The target is YigI, a medium/long-chain acyl-CoA thioesterase from Crocinitomicaceae. The site is largely helical and brings together residues near both ends of its chain.

Target sequence: MIDQDIVELYKHSNQFGKEIDLQYDILPDGEVINRITIGQKHLATPVAAHGGVMAALADSTLGVAALAVSQKNGNLVSTVEFKINYLKPALLGDTIRGISRVRQVGKKLIFVEADFVNQKDELVATASGTFNQYPFTKVFNF

The starting design, an 86-residue minibinder: MRVKILNMKLPESMSENEKYIVFYILKILAKLLVDSKTKKKKEDLMKQIKKLAKKNGLGDIDVKLKKVGKNKYVVLFDGKPRIEVQ

Predicted structure:
Amino acid sequence: MIDQDIVELYKHSNQFGKEIDLQYDILPDGEVINRITIGQKHLATPVAAHGGVMAALADSTLGVAALAVSQKNGNLVSTVEFKINYLKPALLGDTIRGISRVRQVGKKLIFVEADFVNQKDELVATASGTFNQYPFTKVFNF
Amino acid sequence: MRVKILNMKLPESMSENEKYIVFYILKILAKLLVDSKTKKKKEDLMKQIKKLAKKNGLGDIDVKLKKVGKNKYVVLFDGKPRIEVQ
Repeated sequence: MIDQDIVELYKHSNQFGKEIDLQYDILPDGEVINRITIGQKHLATPVAAHGGVMAALADSTLGVAALAVSQKNGNLVSTVEFKINYLKPALLGDTIRGISRVRQVGKKLIFVEADFVNQKDELVATASGTFNQYPFTKVFNF
Repeated sequence: MRVKILNMKLPESMSENEKYIVFYILKILAKLLVDSKTKKKKEDLMKQIKKLAKKNGLGDIDVKLKKVGKNKYVVLFDGKPRIEVQ
């Protein structure tokens, strides 16, 4: 279960997420669902979202899942790498949500997978990625 | 857990964004401190709180955790209650 103060800190700090209308739903069990509703500013074609929008949703979905693990040890995360597979177009008006699963937790690295589904529960994309843990106190070397 | 900052003022020279970040990280560290199971983990977390305080204008403070009731704890800075965890 992710700490609510960490969620608020992330939401406050993630200016890029705000620009692309990235939203966070906190489920009763403490799982965090990242989602985007595709609007005009997300489009690469007259009907379909730019792949970069889906990649941003994927990075956030995977990262929040990794953060839910790392925060228990006083750590934040940063992305080492991730891959996205685009399986169906994300269309204007679609709400795309990420469903993540932590696969491996090491001393420094966390591996996460996610599926991305539209409002009809159709699979739109899959992703996986590796995240590095680092202490909260590094944030203050601003 | 609920965490409340008690009468703690960060320097006016800090931006509101910096203050917001510091307060949220202090709350998280306080929760971890209360949940910690070993003396070594508690000591490490208190050192993190001390480092955060020093970097953010609260001085070189001594940090202690005190149980003040059933499921109620206070983090003390130089003996003064500053963070309440319940």

All structures and binding effects here come from computation and should not be taken as experimental results.

## Variant 1: Q48H

Gln48, on binder helix 2, rests against the target's Thr137. Incorporating Q48H is predicted to reduce affinity. The variant has no reliable docked structure, so contacts cannot explain the loss.

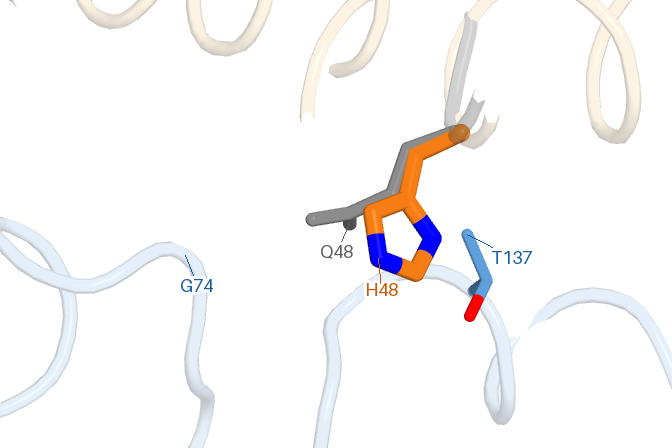
Q48H overlaid on the earlier pose, with the old side chain gray, the new one orange, and target Gly74 and Thr137 blue. These views use one predicted model apiece and draw its polar contacts as dashes; a bond that most other predictions lack is treated as absent in the text.

## Variant 2: I25M

Ile25, on binder helix 1, meets the target's Leu9, Phe136, Val139 and Phe140. Engineered into the starting design, I25M loosens predicted binding. No clear pose emerges; methionine may be too long for this hydrophobic patch.

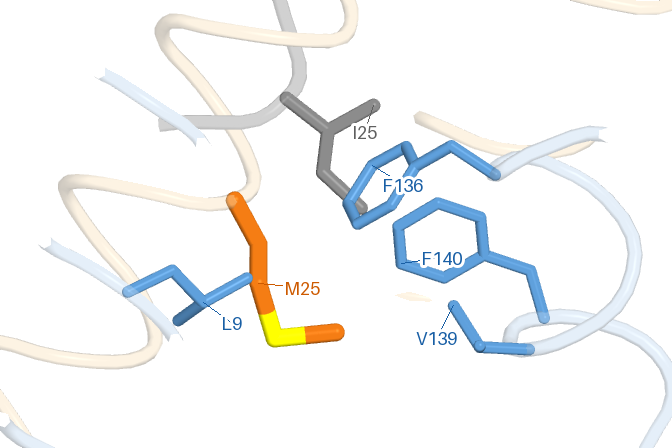
I25M beside target Leu9, Phe136, Val139 and Phe140.

## Variant 3: I25T/Q48H

These edits replace both the isoleucine on that patch and the glutamine against target Thr137. Predicted binding goes up sharply, and this becomes the running best.

The pose shifts, with Thr25 against target Phe136 and Phe140, and His48 against Thr137. Binder Asn17 trades its hydrogen bond to the target's His12 side chain for bonds to the His12 backbone and Lys18. Binder Ile21 leaves target Phe140 for His12, and binder Leu32 leaves target Lys72. Since Q48H alone hurts, the smaller threonine probably drives the gain, at least alongside His48, by letting the helix reseat.

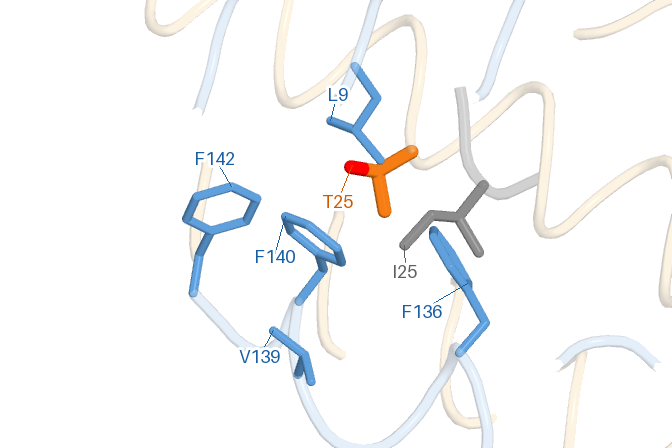
I25T with target Leu9, Phe136, Val139 and Phe140.

## Variant 4: N17Y

Asn17, on helix 1, now hydrogen-bonds to the target's His12 backbone and Lys18. If N17Y is introduced, binding is expected to weaken greatly. The placement is uncertain, but a bulky ring probably cannot reproduce the short amide's bonding geometry.

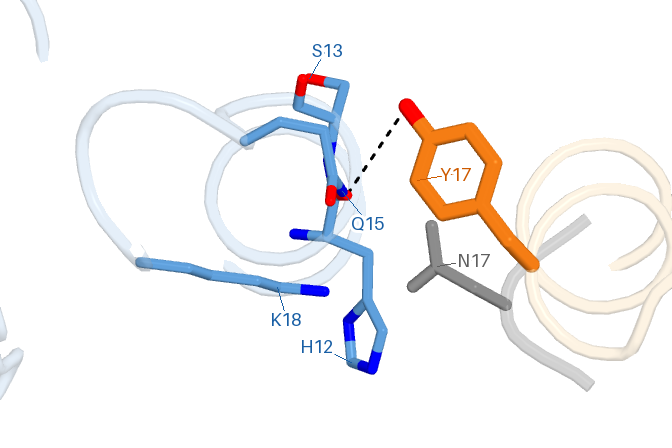
N17Y near target His12, Ser13, Gln15 and Lys18.

## Variant 5: R2K/F23M

Neither Arg2, on binder strand 1, nor Phe23, on helix 1, touches the target consistently. Incorporating R2K/F23M leaves predicted affinity about the same. The replacements also stay off the interface, which likely explains the indifference, and neither is kept.

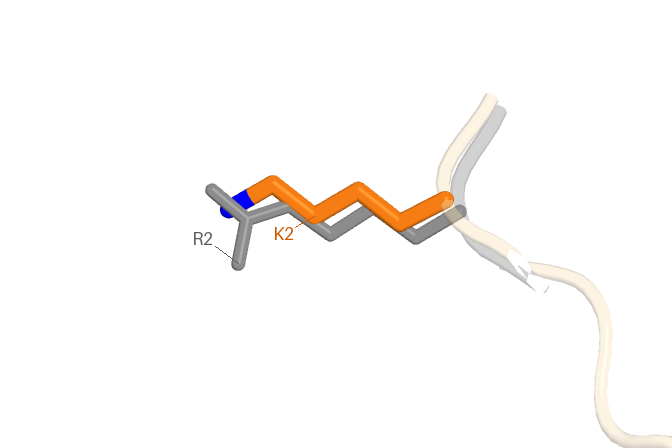
R2K, with no target residue close enough to draw.

## Variant 6: H48E/K51S

On helix 2, His48 lies against target Thr137, and Lys51 grazes target Asn141. Engineered into the running best, H48E/K51S loosens modelled binding. Glu48 moves to target Phe140 and Phe142, Ser51 makes no lasting contact, and binder Asp44 and Leu45 reach Phe142. Carboxylates beside aromatic rings may be a poor exchange, though either edit could be responsible.

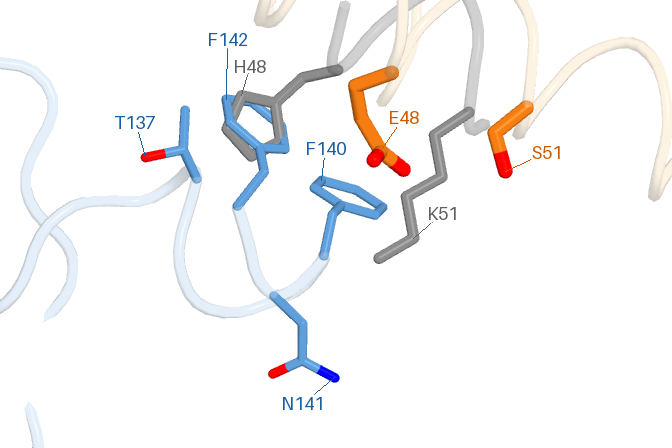
H48E/K51S with target Thr137, Phe140, Asn141 and Phe142.

## Variant 7: I28K/L52F

Ile28, on helix 1, nestles among target Asp5, Ile6, Leu9 and Phe136, while Leu52, on helix 2, brushes Phe140 and Phe142. With I28K/L52F, predicted binding drops steeply, leaving no trustworthy pose. Burying lysine in mostly nonpolar surroundings is a plausible cause, but the larger residue at 52 may contribute.

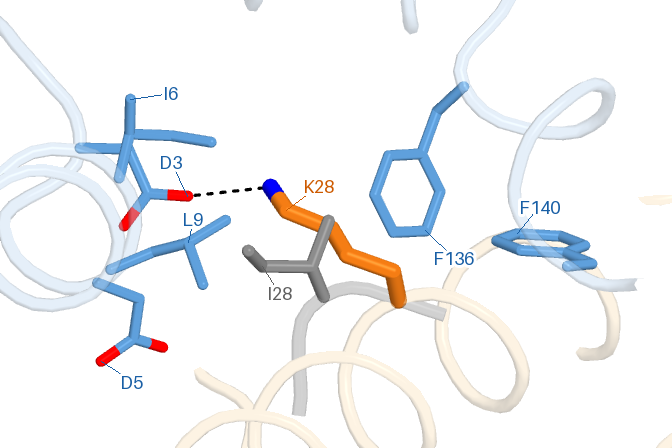
I28K among target Asp5, Ile6, Leu9 and Phe136.

## Variant 8: I21N/K27R

On helix 1, Ile21 touches target Leu9 and His12, and Lys27 lies along target Asp5. If I21N/K27R is introduced, binding is predicted to weaken greatly. The binder finds no definite placement. K27R conserves charge, so I suspect the loss of hydrophobic surface at 21, though the edits are not separated.

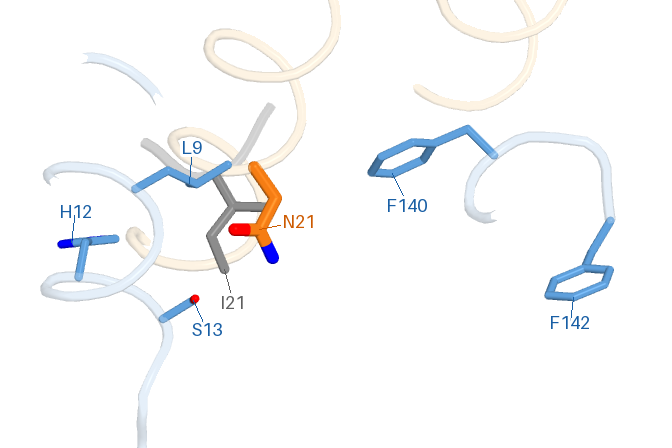
I21N facing target Leu9, His12 and Ser13.

## Variant 9: T25Q

Thr25 sits against the target's Phe136 and Phe140. Incorporating T25Q severely reduces computed affinity, and no convincing complex forms. Glutamine is polar like threonine but long like methionine, suggesting that size matters more than polarity here.

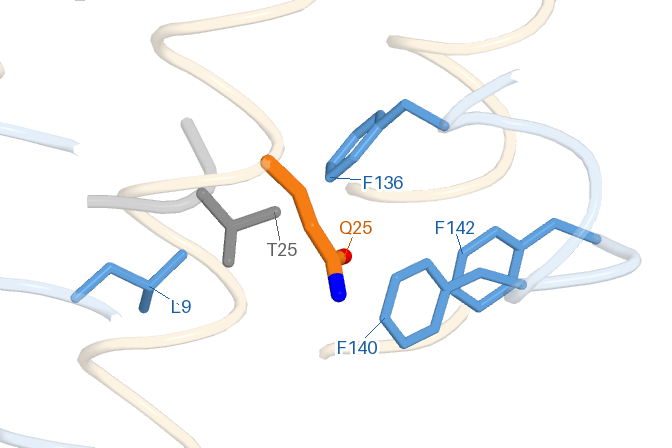
T25Q beside target Leu9, Phe136, Phe140 and Phe142.

## Variant 10: N17H/K55L

Asn17 bonds to the target's His12 backbone and Lys18, while Lys55, on helix 2, leans on target Phe142. Engineered into the running best, N17H/K55L loosens predicted binding. His17 keeps the backbone bond but loses Lys18, and Leu55 disengages. Those losses apparently outweigh new contacts to target Phe140 from binder Leu29, His48 and Lys51.

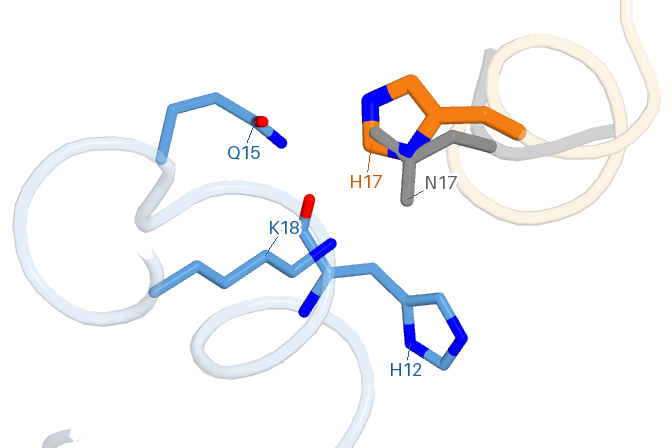
N17H with target His12, Gln15 and Lys18.

## Variant 11: N17H/I28F

The same edit to the hydrogen-bonding Asn17 comes with one at Ile28, which contacts target Asp5, Ile6, Leu9 and Phe136. Predicted binding with N17H/I28F falls a long way. There is no dependable pose; since His17 docks in the previous variant, crowding by Phe28 is a reasonable suspicion.

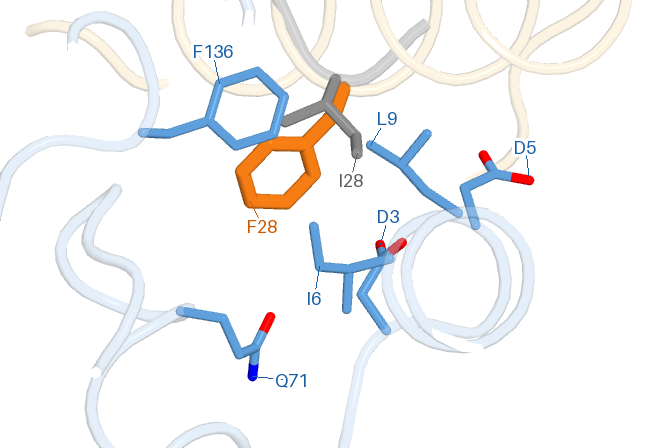
I28F among target Asp5, Ile6, Leu9 and Phe136.

## Variant 12: Y20Q

Tyr20, on helix 1, lies against target His12. If Y20Q is introduced, binding is predicted to improve, and the edit joins the running best. Gln20 touches the same histidine, so the contacts do not explain the gain; a slimmer polar side chain may simply fit more comfortably.

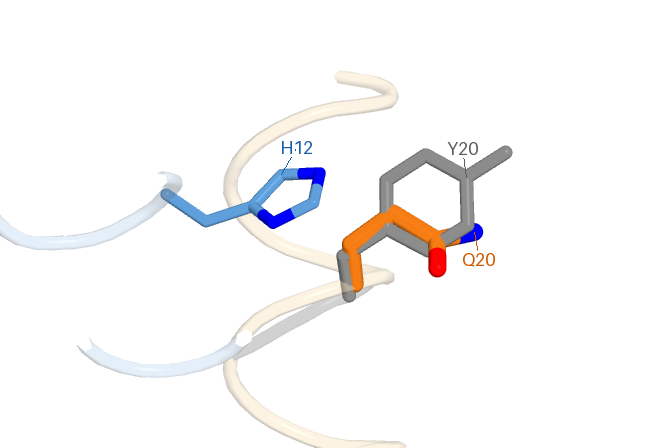
Y20Q next to target His12.

## Variant 13: I21H/Y24R

Ile21 meets target Leu9 and His12, and Tyr24, a helical turn along, spans target Asp5, Glu8, Leu9 and His12. Incorporating I21H/Y24R is expected to reduce affinity drastically. The pose is unresolved, but both edits put more polar groups near Leu9, which may spoil its burial.

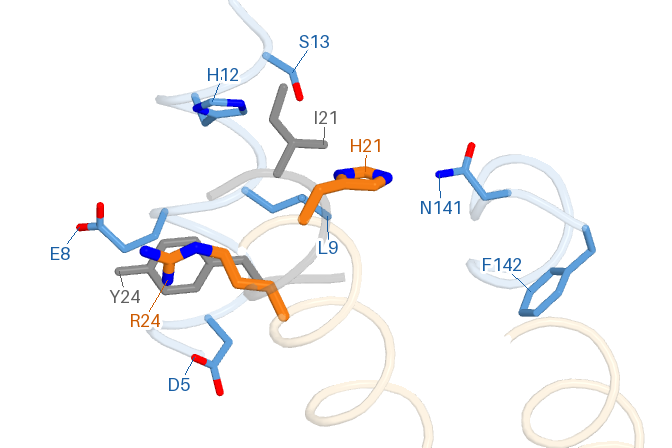
I21H/Y24R with target Asp5, Glu8, Leu9 and His12.

## Variant 14: V3A/D35K

Val3, on binder strand 1, just reaches target Asp5, while Asp35, on helix 1, has no stable partner on the target. Engineered into the running best, V3A/D35K tightens predicted binding, and both edits carry forward. Ala3 still grazes Asp5, and Lys35 brushes target Lys72. Such marginal contacts explain little, although extra positive charge might suit the target's acidic N-terminal stretch.

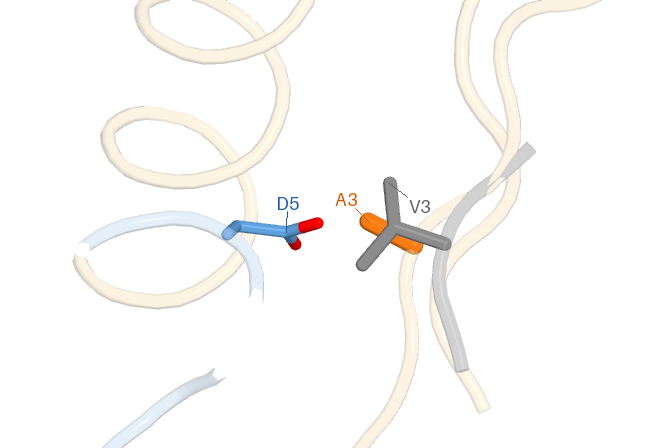
V3A near target Asp5.

## Variant 15: D44E

Asp44, on helix 2, only skims target Thr137. With D44E, predicted binding stays essentially put, and the edit is not kept. Glu44 offers the same charge and glancing contact, presumably changing too little to matter.

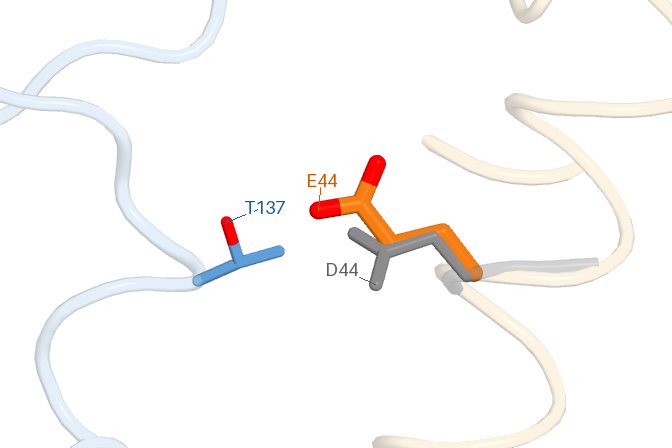
D44E near target Thr137.

## Variant 16: Q20G/Y24M

Gln20 touches target His12, and Tyr24 covers target Asp5, Glu8, Leu9 and His12. If Q20G/Y24M is introduced, modelled binding weakens greatly. Gly20 loses its hold on His12, and Met24 keeps the tyrosine's partners except Asp5. Thinner packing and glycine's tendency to destabilize helices could both contribute.

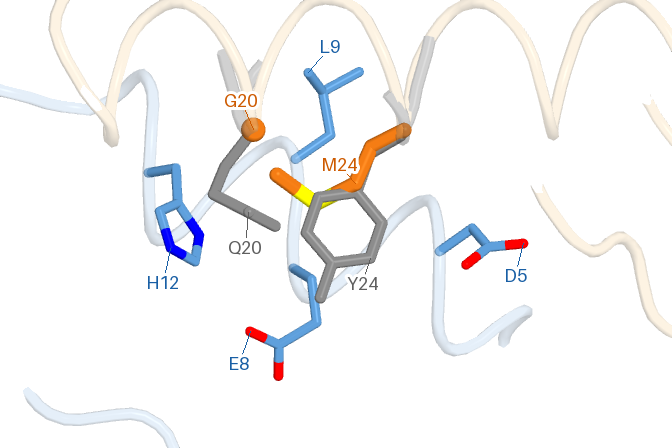
Q20G/Y24M opposite target Asp5, Glu8, Leu9 and His12.

## Variant 17: T25S/V68I

Thr25 contacts target Phe136 and Phe140, whereas Val68, on binder strand 2, is off the interface. Incorporating T25S/V68I hardly alters predicted affinity, so the running best stands. Ser25 retains only Phe140, and Ile68 stays out of contact. This fits the idea that position 25 mainly needs to be small.

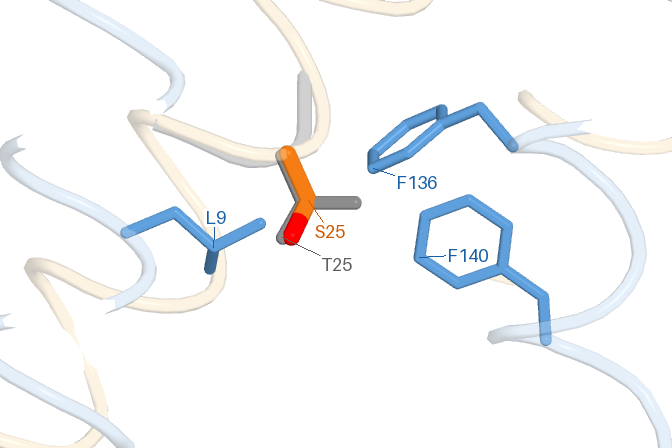
T25S beside target Leu9, Phe136 and Phe140.

## Variant 18: I21H/I28E

Binder Ile21 and Ile28 flank target Leu9, the former also reaching His12 and the latter Asp5, Ile6 and Phe136. Engineered into the running best, I21H/I28E greatly loosens computed binding. No credible pose results. Both edits remove hydrophobic packing surface, and Glu28 may also repel target Asp5.

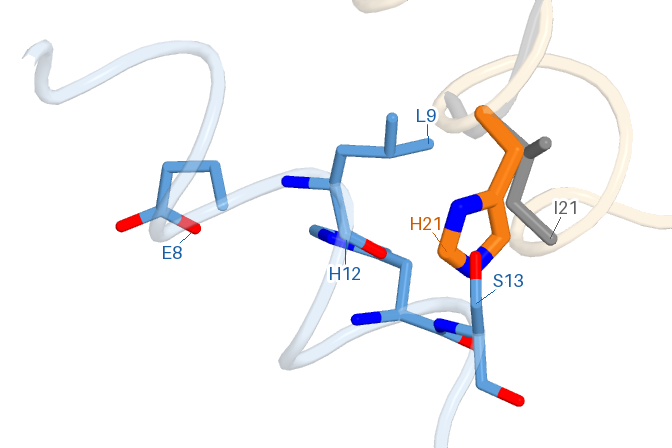
I21H overlaid on the earlier pose, with target Glu8, Leu9, His12 and Ser13.

## Variant 19: I21W/Y24R

Binder Ile21 and Tyr24 share target Leu9 and His12, with the tyrosine extending to Asp5 and Glu8. With I21W/Y24R, predicted binding goes down heavily.

Trp21 touches target Leu9 and Phe140 and hydrogen-bonds to Ser13, while Arg24 forms a salt bridge with target Asp5. However, binder positions 20, 21 and 24 all leave His12, and Asn17 loses its hydrogen bonds. The new interactions apparently cannot repay that disruption.

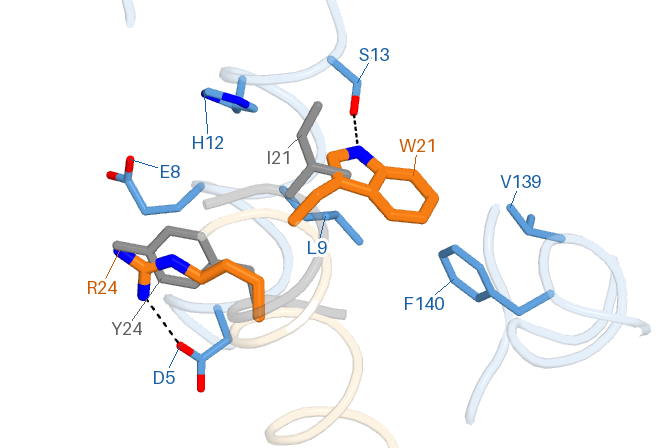
I21W/Y24R with target Asp5, Leu9, His12, Ser13 and Phe140.

## What the target favors

The best design overall is variant 14, which carries V3A/Y20Q/I25T/D35K/Q48H. It is predicted to bind far better than the start, with a confidently modelled interface.

Final sequence: MRAKILNMKLPESMSENEKQIVFYTLKILAKLLVKSKTKKKKEDLMKHIKKLAKKNGLGDIDVKLKKVGKNKYVVLFDGKPRIEVQ

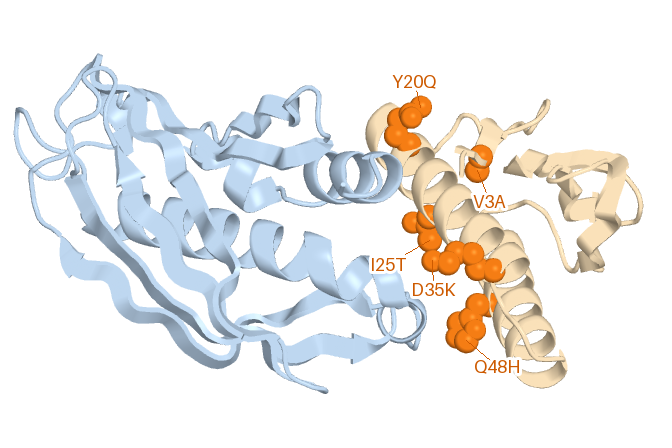
The final complex, with the target pale blue, the binder pale orange, and side chains that differ from the start as orange spheres.

The predictions favor an interface carried by binder helix 1. Ile21, Tyr24 and Ile28 surround target Leu9, and every variant replacing one fares far worse, though always with a second edit present. Position 25 does best with a small side chain, threonine or serine, facing target Phe140. Asparagine suits position 17, bridging the target's His12 backbone and Lys18, and glutamine is preferred to tyrosine at 20.

Binder Leu29 and Leu32 cover target Phe136, and binder Lys31 forms salt bridges with target Asp3 and Asp5, although no variant tests these positions. From helix 2, His48 adds contact with target Thr137.

The predictions argue against long side chains at 25, rings at 17, and probably charge or extra bulk at 28 and polar replacements for Ile21. They also disfavor gaining new contacts at the expense of those around target His12.